Scientist: A histidine on one of the target's helices sits where the binder's VH and VL meet. The target is a putative pre-16S rRNA nuclease from Gammaproteobacteria, and the binder is an antibody Fv.

Target: MSQTVLGFDFGTRRIGVAVGQTQTATAQGIATLRYNQCKIPWEQIDELIQTWQPDMLVVGIAEPADGKETDFLKKTLAFSHQLTTRYGLPIRTVDERLTTQQADALIQDNTPAGKSITPRRKSLRDQLAAELILKTYLNDFRSN

Starting binder: VH: QITLKESGPTLVKPTQTLTLTCTFSGFSPTISVLPDSWIRQPPGKALEWLASIYRLGRKRYNPSLKSRLTVTKDTSKNQVVLTMTNMDPVDTATYYCARTDEDNDEYWGQGTLVTVSS VL: DIQMTQSPSSLSTSVGDRVTITCRASQDVDHQLAWYQQKPGKAPKLLIYDYMEFQSGVASRFSGSGSGTDFTFTISSLQPEDVATYFCQQYDASSETFGQGTKLEIK

Predicted starting complex, target first:
């Protein structure tokens, strides 16, 4: 009945990851993955899949308003395809246009005045963005 | 040079078990991490997916044939094996193996015709 | 199981013409739709995956569009070497299903 879901906030330098449950519609950021020699860190994703045994995967995407596919959207869709073909798990996409803005706002609200965002705070942002993506999916899943 | 080659019997009697092997060459030694599939095509008909085996060993089967199918991978031999039980003349088809690489490029074998007849 | 309805079942047209083939899924397959080309006696060749992404080496006259349940494959200017049967395929997680094919011929 309840499914475990991993959510991904894909980026070209880092990937944020969250885990959640469909029954409770809960999500929590659990990792920020960094590329290994400019390659997607599939071994780290393997460890997450093995640890959490998800029933489903979710990837945030930002669909272009004018219908033109951006280079970043192409890479995100390629990552989504690799996830489903590599692991054979169900995958869904979620519009992330607002979730990154929400993550940035939350991080900036908690950043002391006059200080820039540190690498640790950038990692937190990626995890929070993945968490918000997954929450969006889980809320829609329960409503339907 | 990347190749996939299907091998096994070309003639099978009804009720027998079919075993087909796909042998890969030209791929990285990390062959166990790439997903592999079996697909068949009866003469003049649509393609029908049979089974897939994925990274970390997850397997998926066509629901209508699941009770008859087993897919396994032997990484030491660079092979993926399909077993299909209780063969029937309607199972006469060309059987293909396929693999998707890390760049989402898909490769197919040439196929092997398996005829099921008494 | 997801049904794929492909149309037309056959099409005869002239070199240089625009060709349009459609595929309808019985339920939402998200982005997970591919287009294959198959010539007689040959294995299928993947042209487009994720409804609009090209395999390596695929000519720019081929394209795909659509979403959810309705997908379109287009050849902008038919060439003699494009005579083949074309299949759509969905690969959403429950199963993989192919359309019945569209046989493309030149008049």
């Amino acid at each position: 009945m309840s499914q475990t879901v991993l959510g991904f906030d894909f980026g070209t330098r880092r990937i944020g990851v969250a885990v959640g449950q469909t029954q409770t519609a809960t999500a929590q950021g659990i990792a920020t993955l960094r590329y290994n020699q400019c390659k997607i860190p599939w071994e780290q994703i393997d460890e997450l899949i093995q640890t959490w045994q998800p029933d489903m995967l979710v990837v945030g995407i930002a669909e272009p308003a004018d219908g033109k596919e951006t280079d970043f959207l192409k890479k995100t869709l390629a990552f989504s395809h690799q996830l489903t073909t590599r692991y054979g798990l169900p995958i869904r996409t979620v519009d992330e246009r607002l979730t990154t803005q929400q993550a940035d706002a939350l991080i900036q609200d908690n950043t002391p005045a006059g200080k820039s965002i540190t690498p640790r705070r950038k990692s937190l942002r990626d995890q929070l963005a993945a968490e918000l993506i997954l929450k969006t999916y889980l809320n829609d899943f329960r409503s339907n | 040079q990347i190749t996939l080659k299907e091998s096994g019997p070309t003639l099978v009697k009804p009720t027998q078990t079919l075993t087909l092997t796909c042998t890969f060459s030209g791929f990285s030694p990390t062959i166990s991490v790439l997903p592999d599939s079996w697909i068949r095509q009866p003469p003049g008909k649509a393609l029908e997916w049979l089974a897939s085996i994925y990274r970390l060993g997850r397997k998926r089967y066509n629901p209508s044939l699941k009770s008859r199918l087993t897919v396994t991978k032997d990484t030491s031999k660079n092979q993926v094996v399909l077993t299909m039980t209780n063969m029937d003349p309607v199972d006469t088809a060309t059987y293909y193996c396929a693999r998707t690489d890390e760049d989402n490029d898909e490769y197919w074998g040439q196929g092997t015709l398996v005829t099921v007849s008494s | 199981d997801i049904q794929m309805t492909q149309s037309p079942s056959s099409l005869s047209t002239s070199v240089g013409d625009r060709v349009t083939i459609t595929c309808r899924a019985s339920q939402d397959v998200d982005h997970q739709l591919a287009w294959y080309q198959q010539k007689p006696g040959k294995a299928p060749k993947l042209l487009i995956y994720d409804y609009m992404e090209f395999q390596s080496g695929v000519a720019s006259r081929f394209s795909g569009s659509g979403s959810g349940t309705d997908f379109t494959f287009t050849i902008s200017s038919l060439q003699p070497e494009d005579v083949a049967t074309y299949f759509c395929q969905q690969y959403d997680a429950s199963s993989e299903t192919f359309g019945q094919g569209t046989k493309l011929e030149i008049k």

Colleague: That is target His81, numbering sequentially along each chain rather than by an antibody scheme. VH Asn104 and VL Tyr49, Asp50 and Tyr91 surround it. Every structure and effect we discuss is computed, not measured.

Scientist: The first step pairs VH p.Arg55His with VL p.Met52Tyr. In CDR-H2, Arg55 makes a salt bridge to target Asp46, a backbone hydrogen bond to Arg86 and contact with Tyr87. In CDR-L2, Met52 touches target Glu69. Does the pair favour binding or disfavour it?

Colleague: Strongly disfavours it, by prediction. No reliable pose emerges, and this step cannot separate the two mutations.

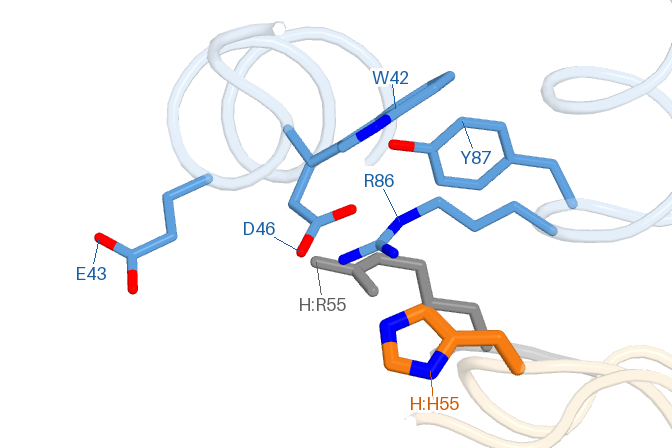
VH p.Arg55His near target Asp46, Arg86 and Tyr87, with the old side chain gray, the new one orange and target residues blue. Only one of the repeated predictions is pictured each time, with dashes for its possible hydrogen bonds; a bond that most other predictions lack is treated as absent in the text.

Scientist: What would you expect from VH p.Arg55Leu alone, replacing that same partner of target Asp46?

Colleague: Much weaker predicted binding, with no dependable placement. Leucine cannot form a salt bridge, so the arginine's charge or reach may matter.

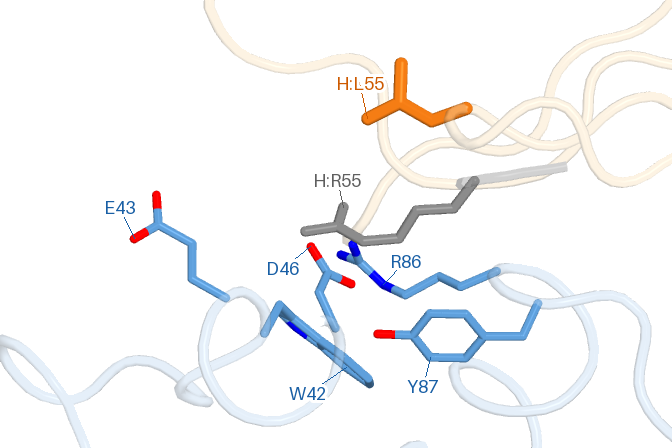
VH p.Arg55Leu, overlaid on the parent pose beside target Asp46, Arg86 and Tyr87.

Scientist: What happens when VL carries p.Met52Leu and p.Asp92Glu? Met52 rests against target Glu69, and Asp92 in CDR-L3 pairs with target Arg92.

Colleague: Predicted binding stays about level, so the parent sequence is unchanged. VL Leu52 only grazes target Glu69 and Leu77. VL Glu92 keeps the salt bridge to target Arg92, and VL Asp28 gains one. Conserving the charge probably makes the longer side chain tolerable.

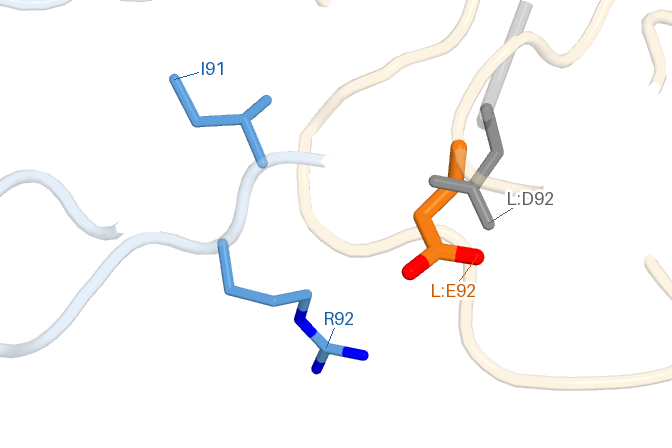
VL p.Asp92Glu beside target Ile91 and Arg92.

Scientist: What does VH p.Arg55Phe do to affinity? It puts a ring where arginine meets target Asp46, Arg86 and Tyr87.

Colleague: Reduces it in the prediction, though less severely than leucine. The pose is uncertain. A ring might recover some packing, but it cannot supply arginine's polar interactions.

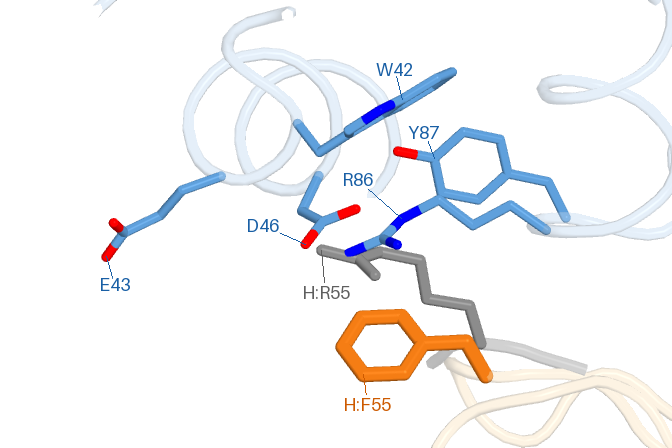
VH p.Arg55Phe near target Asp46, Arg86 and Tyr87.

Scientist: VH Val33, in CDR-H1, has no consistent target contact. Would binding be better or worse after p.Val33Asn?

Colleague: Neither, it is predicted to be similar, and the mutation is not kept. Asparagine finds no stable partner either, which probably explains the tolerance, although VH Thr100 now touches target Thr85.

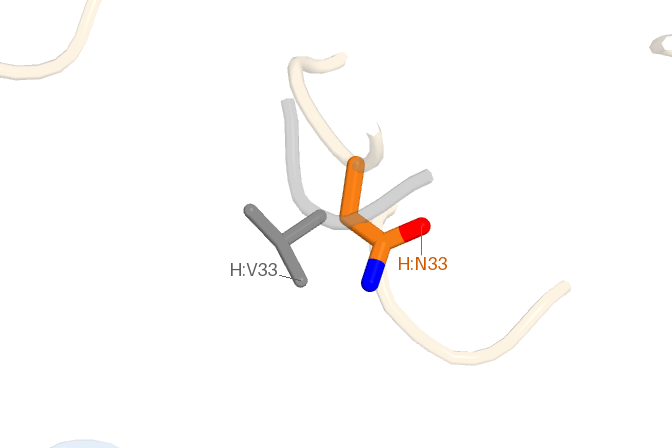
VH p.Val33Asn, with no target residue close enough to draw.

Scientist: Do VH p.Pro35Gly and p.Arg58Leu together favour binding? Pro35 in CDR-H1 lies against target Thr85. Arg58 in CDR-H2 touches target Gly88 and Leu89, hydrogen-bonding to the glycine's backbone.

Colleague: They are predicted to disfavour it heavily, leaving no trustworthy pose. Leucine's side chain cannot donate that hydrogen bond, and glycine may loosen its loop. Either could be responsible.

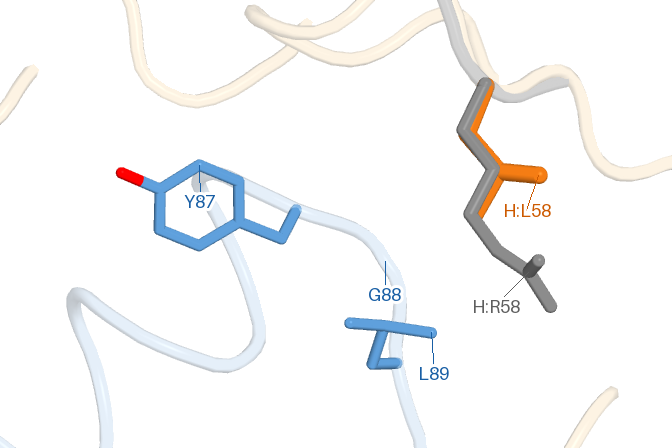
VH p.Arg58Leu, overlaid on the parent pose beside target Tyr87, Gly88 and Leu89.

Scientist: What would you expect of VH p.Leu56Gly with p.Arg60Gln, both in CDR-H2? Leu56 nestles among target Asp46, Ile49, Gln50 and Tyr87, while VH Arg60 touches target Gly88.

Colleague: They should weaken modelled binding greatly. The new contacts cannot be read with confidence. Glycine presumably empties the space leucine fills, but the glutamine may contribute too.

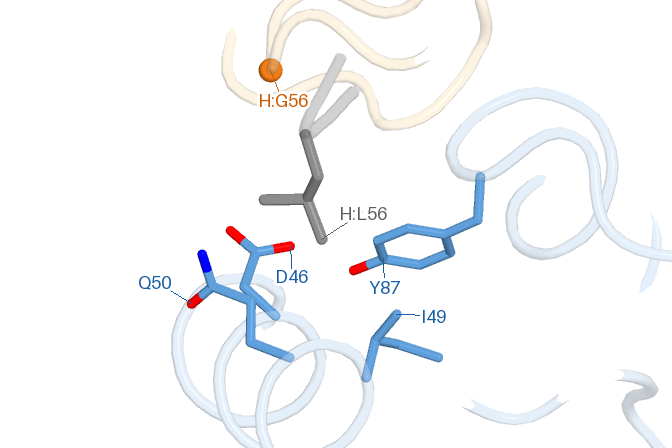
VH p.Leu56Gly, overlaid on the parent pose among target Asp46, Ile49, Gln50 and Tyr87.

Scientist: In CDR-L1, Asp30 hydrogen-bonds to the side chain and backbone of target Thr93, while VL Asp92 pairs with target Arg92. What happens with VL p.Asp30Asn and p.Asp92Tyr?

Colleague: Predicted binding deteriorates, and the arrangement is unresolved. Removing both negative charges near the target's arginine is a plausible cause, though neither mutation is isolated.

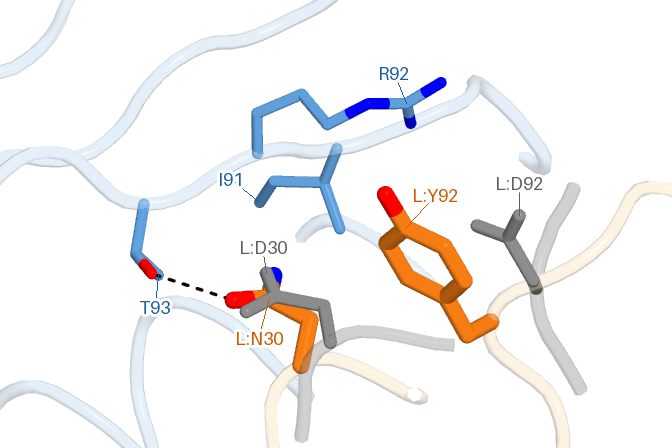
VL p.Asp30Asn and p.Asp92Tyr near target Ile91, Arg92 and Thr93.

Scientist: VH Tyr54, in CDR-H2, lies across target Thr85, Arg86, Tyr87 and Gly88. What does p.Tyr54Gln do to affinity?

Colleague: Sharply reduces the computed affinity, with no convincing pose. Flexible glutamine probably cannot replace a broad ring covering the end of the helix.

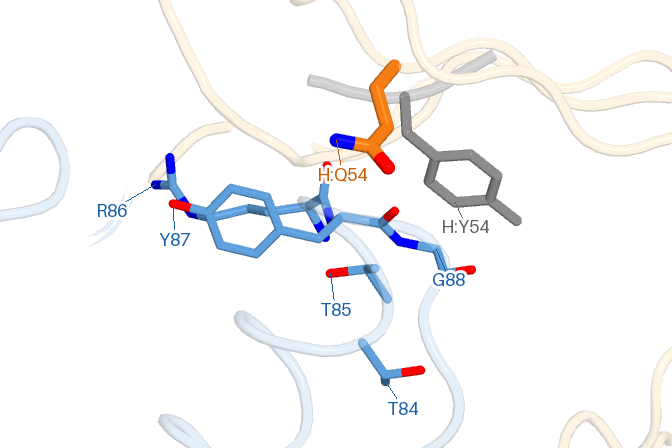
VH p.Tyr54Gln, overlaid on the parent pose along target Thr84 to Gly88.

Scientist: Would binding be better or worse with VH p.Tyr54Thr against that same stretch?

Colleague: Far worse than the parent sequence, the prediction says, again without a settled pose. Threonine has a hydroxyl but little reach, which also suggests that the ring's size and shape matter.

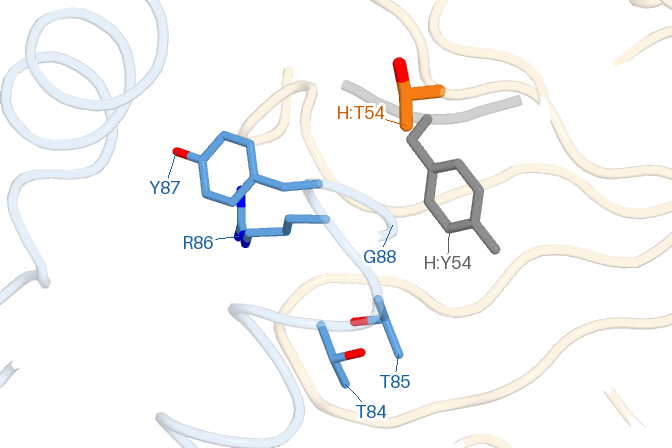
VH p.Tyr54Thr, overlaid on the parent pose along target Thr84 to Gly88.

Scientist: VL Glu53, in CDR-L2, sits near another negative charge, target Glu69. Does p.Glu53Arg favour binding or disfavour it?

Colleague: Disfavours it, as modelled, so the starting design remains the parent sequence. No reliable contacts explain this. Target Lys74 is also nearby, so reversing the charge may swap one repulsion for another.

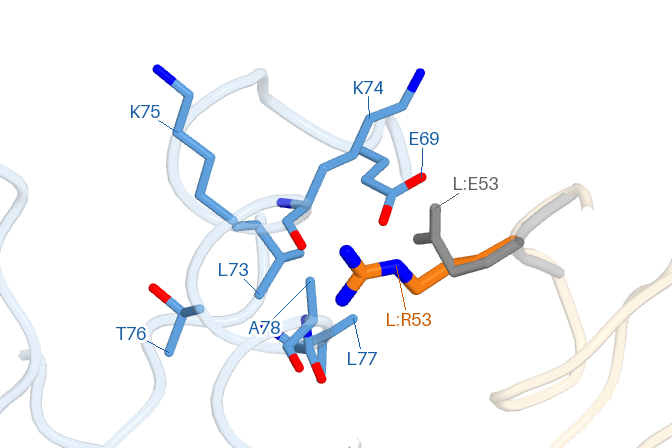
VL p.Glu53Arg near target Glu69, Lys74, Leu77 and Ala78.

Scientist: What would you expect from VH p.Pro35Ser with VL p.Met52Phe? The old residues touch target Thr85 and Glu69, respectively.

Colleague: Stronger predicted binding, and both enter the parent sequence. VL Phe52 reaches target Glu69, Lys74 and Leu77. VH Ser35 only brushes target Thr85, but VH Leu34 settles against target Thr85 and Arg86. Meanwhile, VH Arg55 stops packing against target Asp46 and Tyr87, and VL His31 loses its hydrogen bond to target Thr93. The ring's wider coverage or a relaxed CDR-H1 could explain the gain.

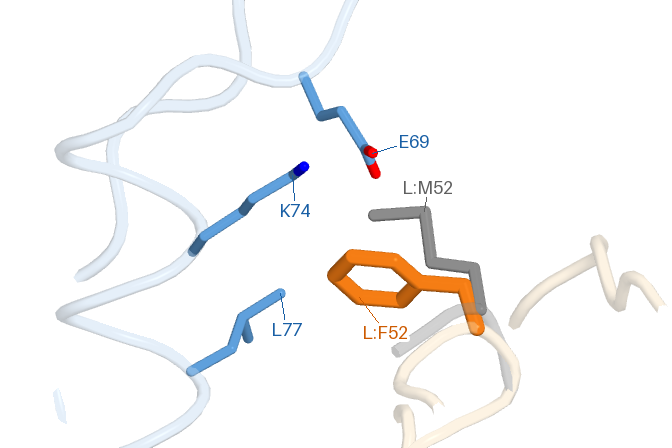
VL p.Met52Phe beside target Glu69, Lys74 and Leu77.

Scientist: In this parent sequence, neither Ala93 nor Ser94 of CDR-L3 holds a steady contact. What happens with VL p.Ala93Gly and p.Ser94Lys?

Colleague: Predicted binding improves, and both are carried forward. VL Gly93 forms a backbone-to-backbone hydrogen bond with target Leu89, and VL Lys94 leans on target Pro90. VH Arg58 gains a hydrogen bond to the backbone of target Tyr87. VH Arg60 loses its packing against target Gly88, and VL Asp92 its salt bridge to target Arg92. Glycine may let the loop approach while lysine adds packing, but their shares are unknown.

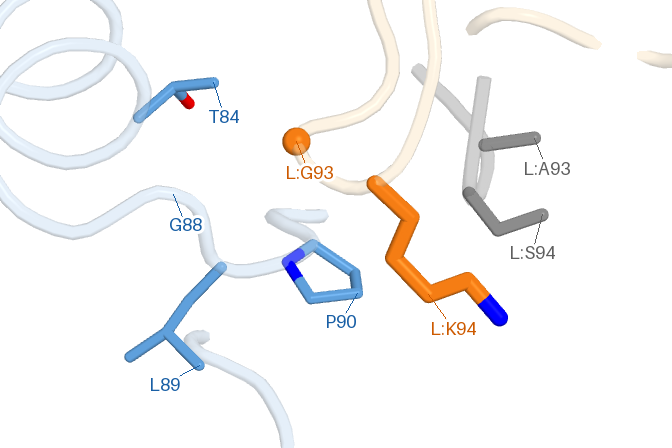
VL p.Ala93Gly and p.Ser94Lys near target Gly88, Leu89 and Pro90, with the old binder overlaid on the new pose.

Scientist: VL Glu53 now rests against target Lys74. What does p.Glu53Ile do to affinity?

Colleague: Raises it greatly, by prediction, and it is kept. VL Ile53 fits against target Lys74, Leu77 and Ala78. New hydrogen bonds link VH Asn104 to the backbone of target Ala78, and VL Tyr51 to target Glu69. VL Gln32 loses a hydrogen bond to target Thr84, and VL Phe52 leaves target Leu77. Leucine, alanine and the lysine's carbon chain offer a nonpolar patch, which likely suits isoleucine better than either glutamate or arginine.

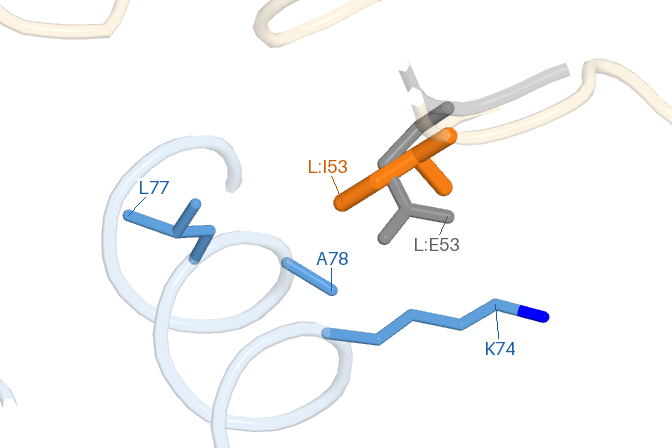
VL p.Glu53Ile beside target Lys74, Leu77 and Ala78.

Scientist: Which design ranks best overall?

Colleague: The one with VH p.Pro35Ser and VL p.Met52Phe, p.Glu53Ile, p.Ala93Gly and p.Ser94Lys. It is predicted to bind far better than the start, with a confidently modelled interface.

Its sequence: VH: QITLKESGPTLVKPTQTLTLTCTFSGFSPTISVLSDSWIRQPPGKALEWLASIYRLGRKRYNPSLKSRLTVTKDTSKNQVVLTMTNMDPVDTATYYCARTDEDNDEYWGQGTLVTVSS VL: DIQMTQSPSSLSTSVGDRVTITCRASQDVDHQLAWYQQKPGKAPKLLIYDYFIFQSGVASRFSGSGSGTDFTFTISSLQPEDVATYFCQQYDGKSETFGQGTKLEIK

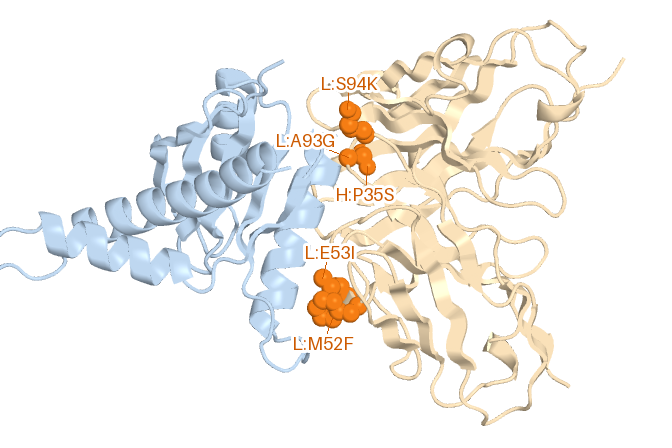
The whole final complex, with the target pale blue, the binder pale orange and side chains that differ from the start as orange spheres.

Scientist: So what does this target want from a binder?

Colleague: The predictions favour a branched nonpolar residue at VL 53, against target Lys74, Leu77 and Ala78, and tyrosine at VH 54, over target Thr85 to Gly88. They favour arginine at VH 55 too, although its salt bridge is absent from the final model, so the reason remains uncertain.

Paired mutations give softer support to leucine at VH 56, arginines at VH 58 and 60 for the target's backbone, and acidic VL residues near target Arg92. VH Ser35 with VL Phe52, and VL Gly93 with Lys94, are supported only as pairs. The aromatic and polar residues around target His81 persist in the final model, but no step tests them.

The predictions argue against either charge at VL 53, smaller polar residues at VH 54, and histidine, leucine or phenylalanine at VH 55, though histidine appears only alongside another mutation.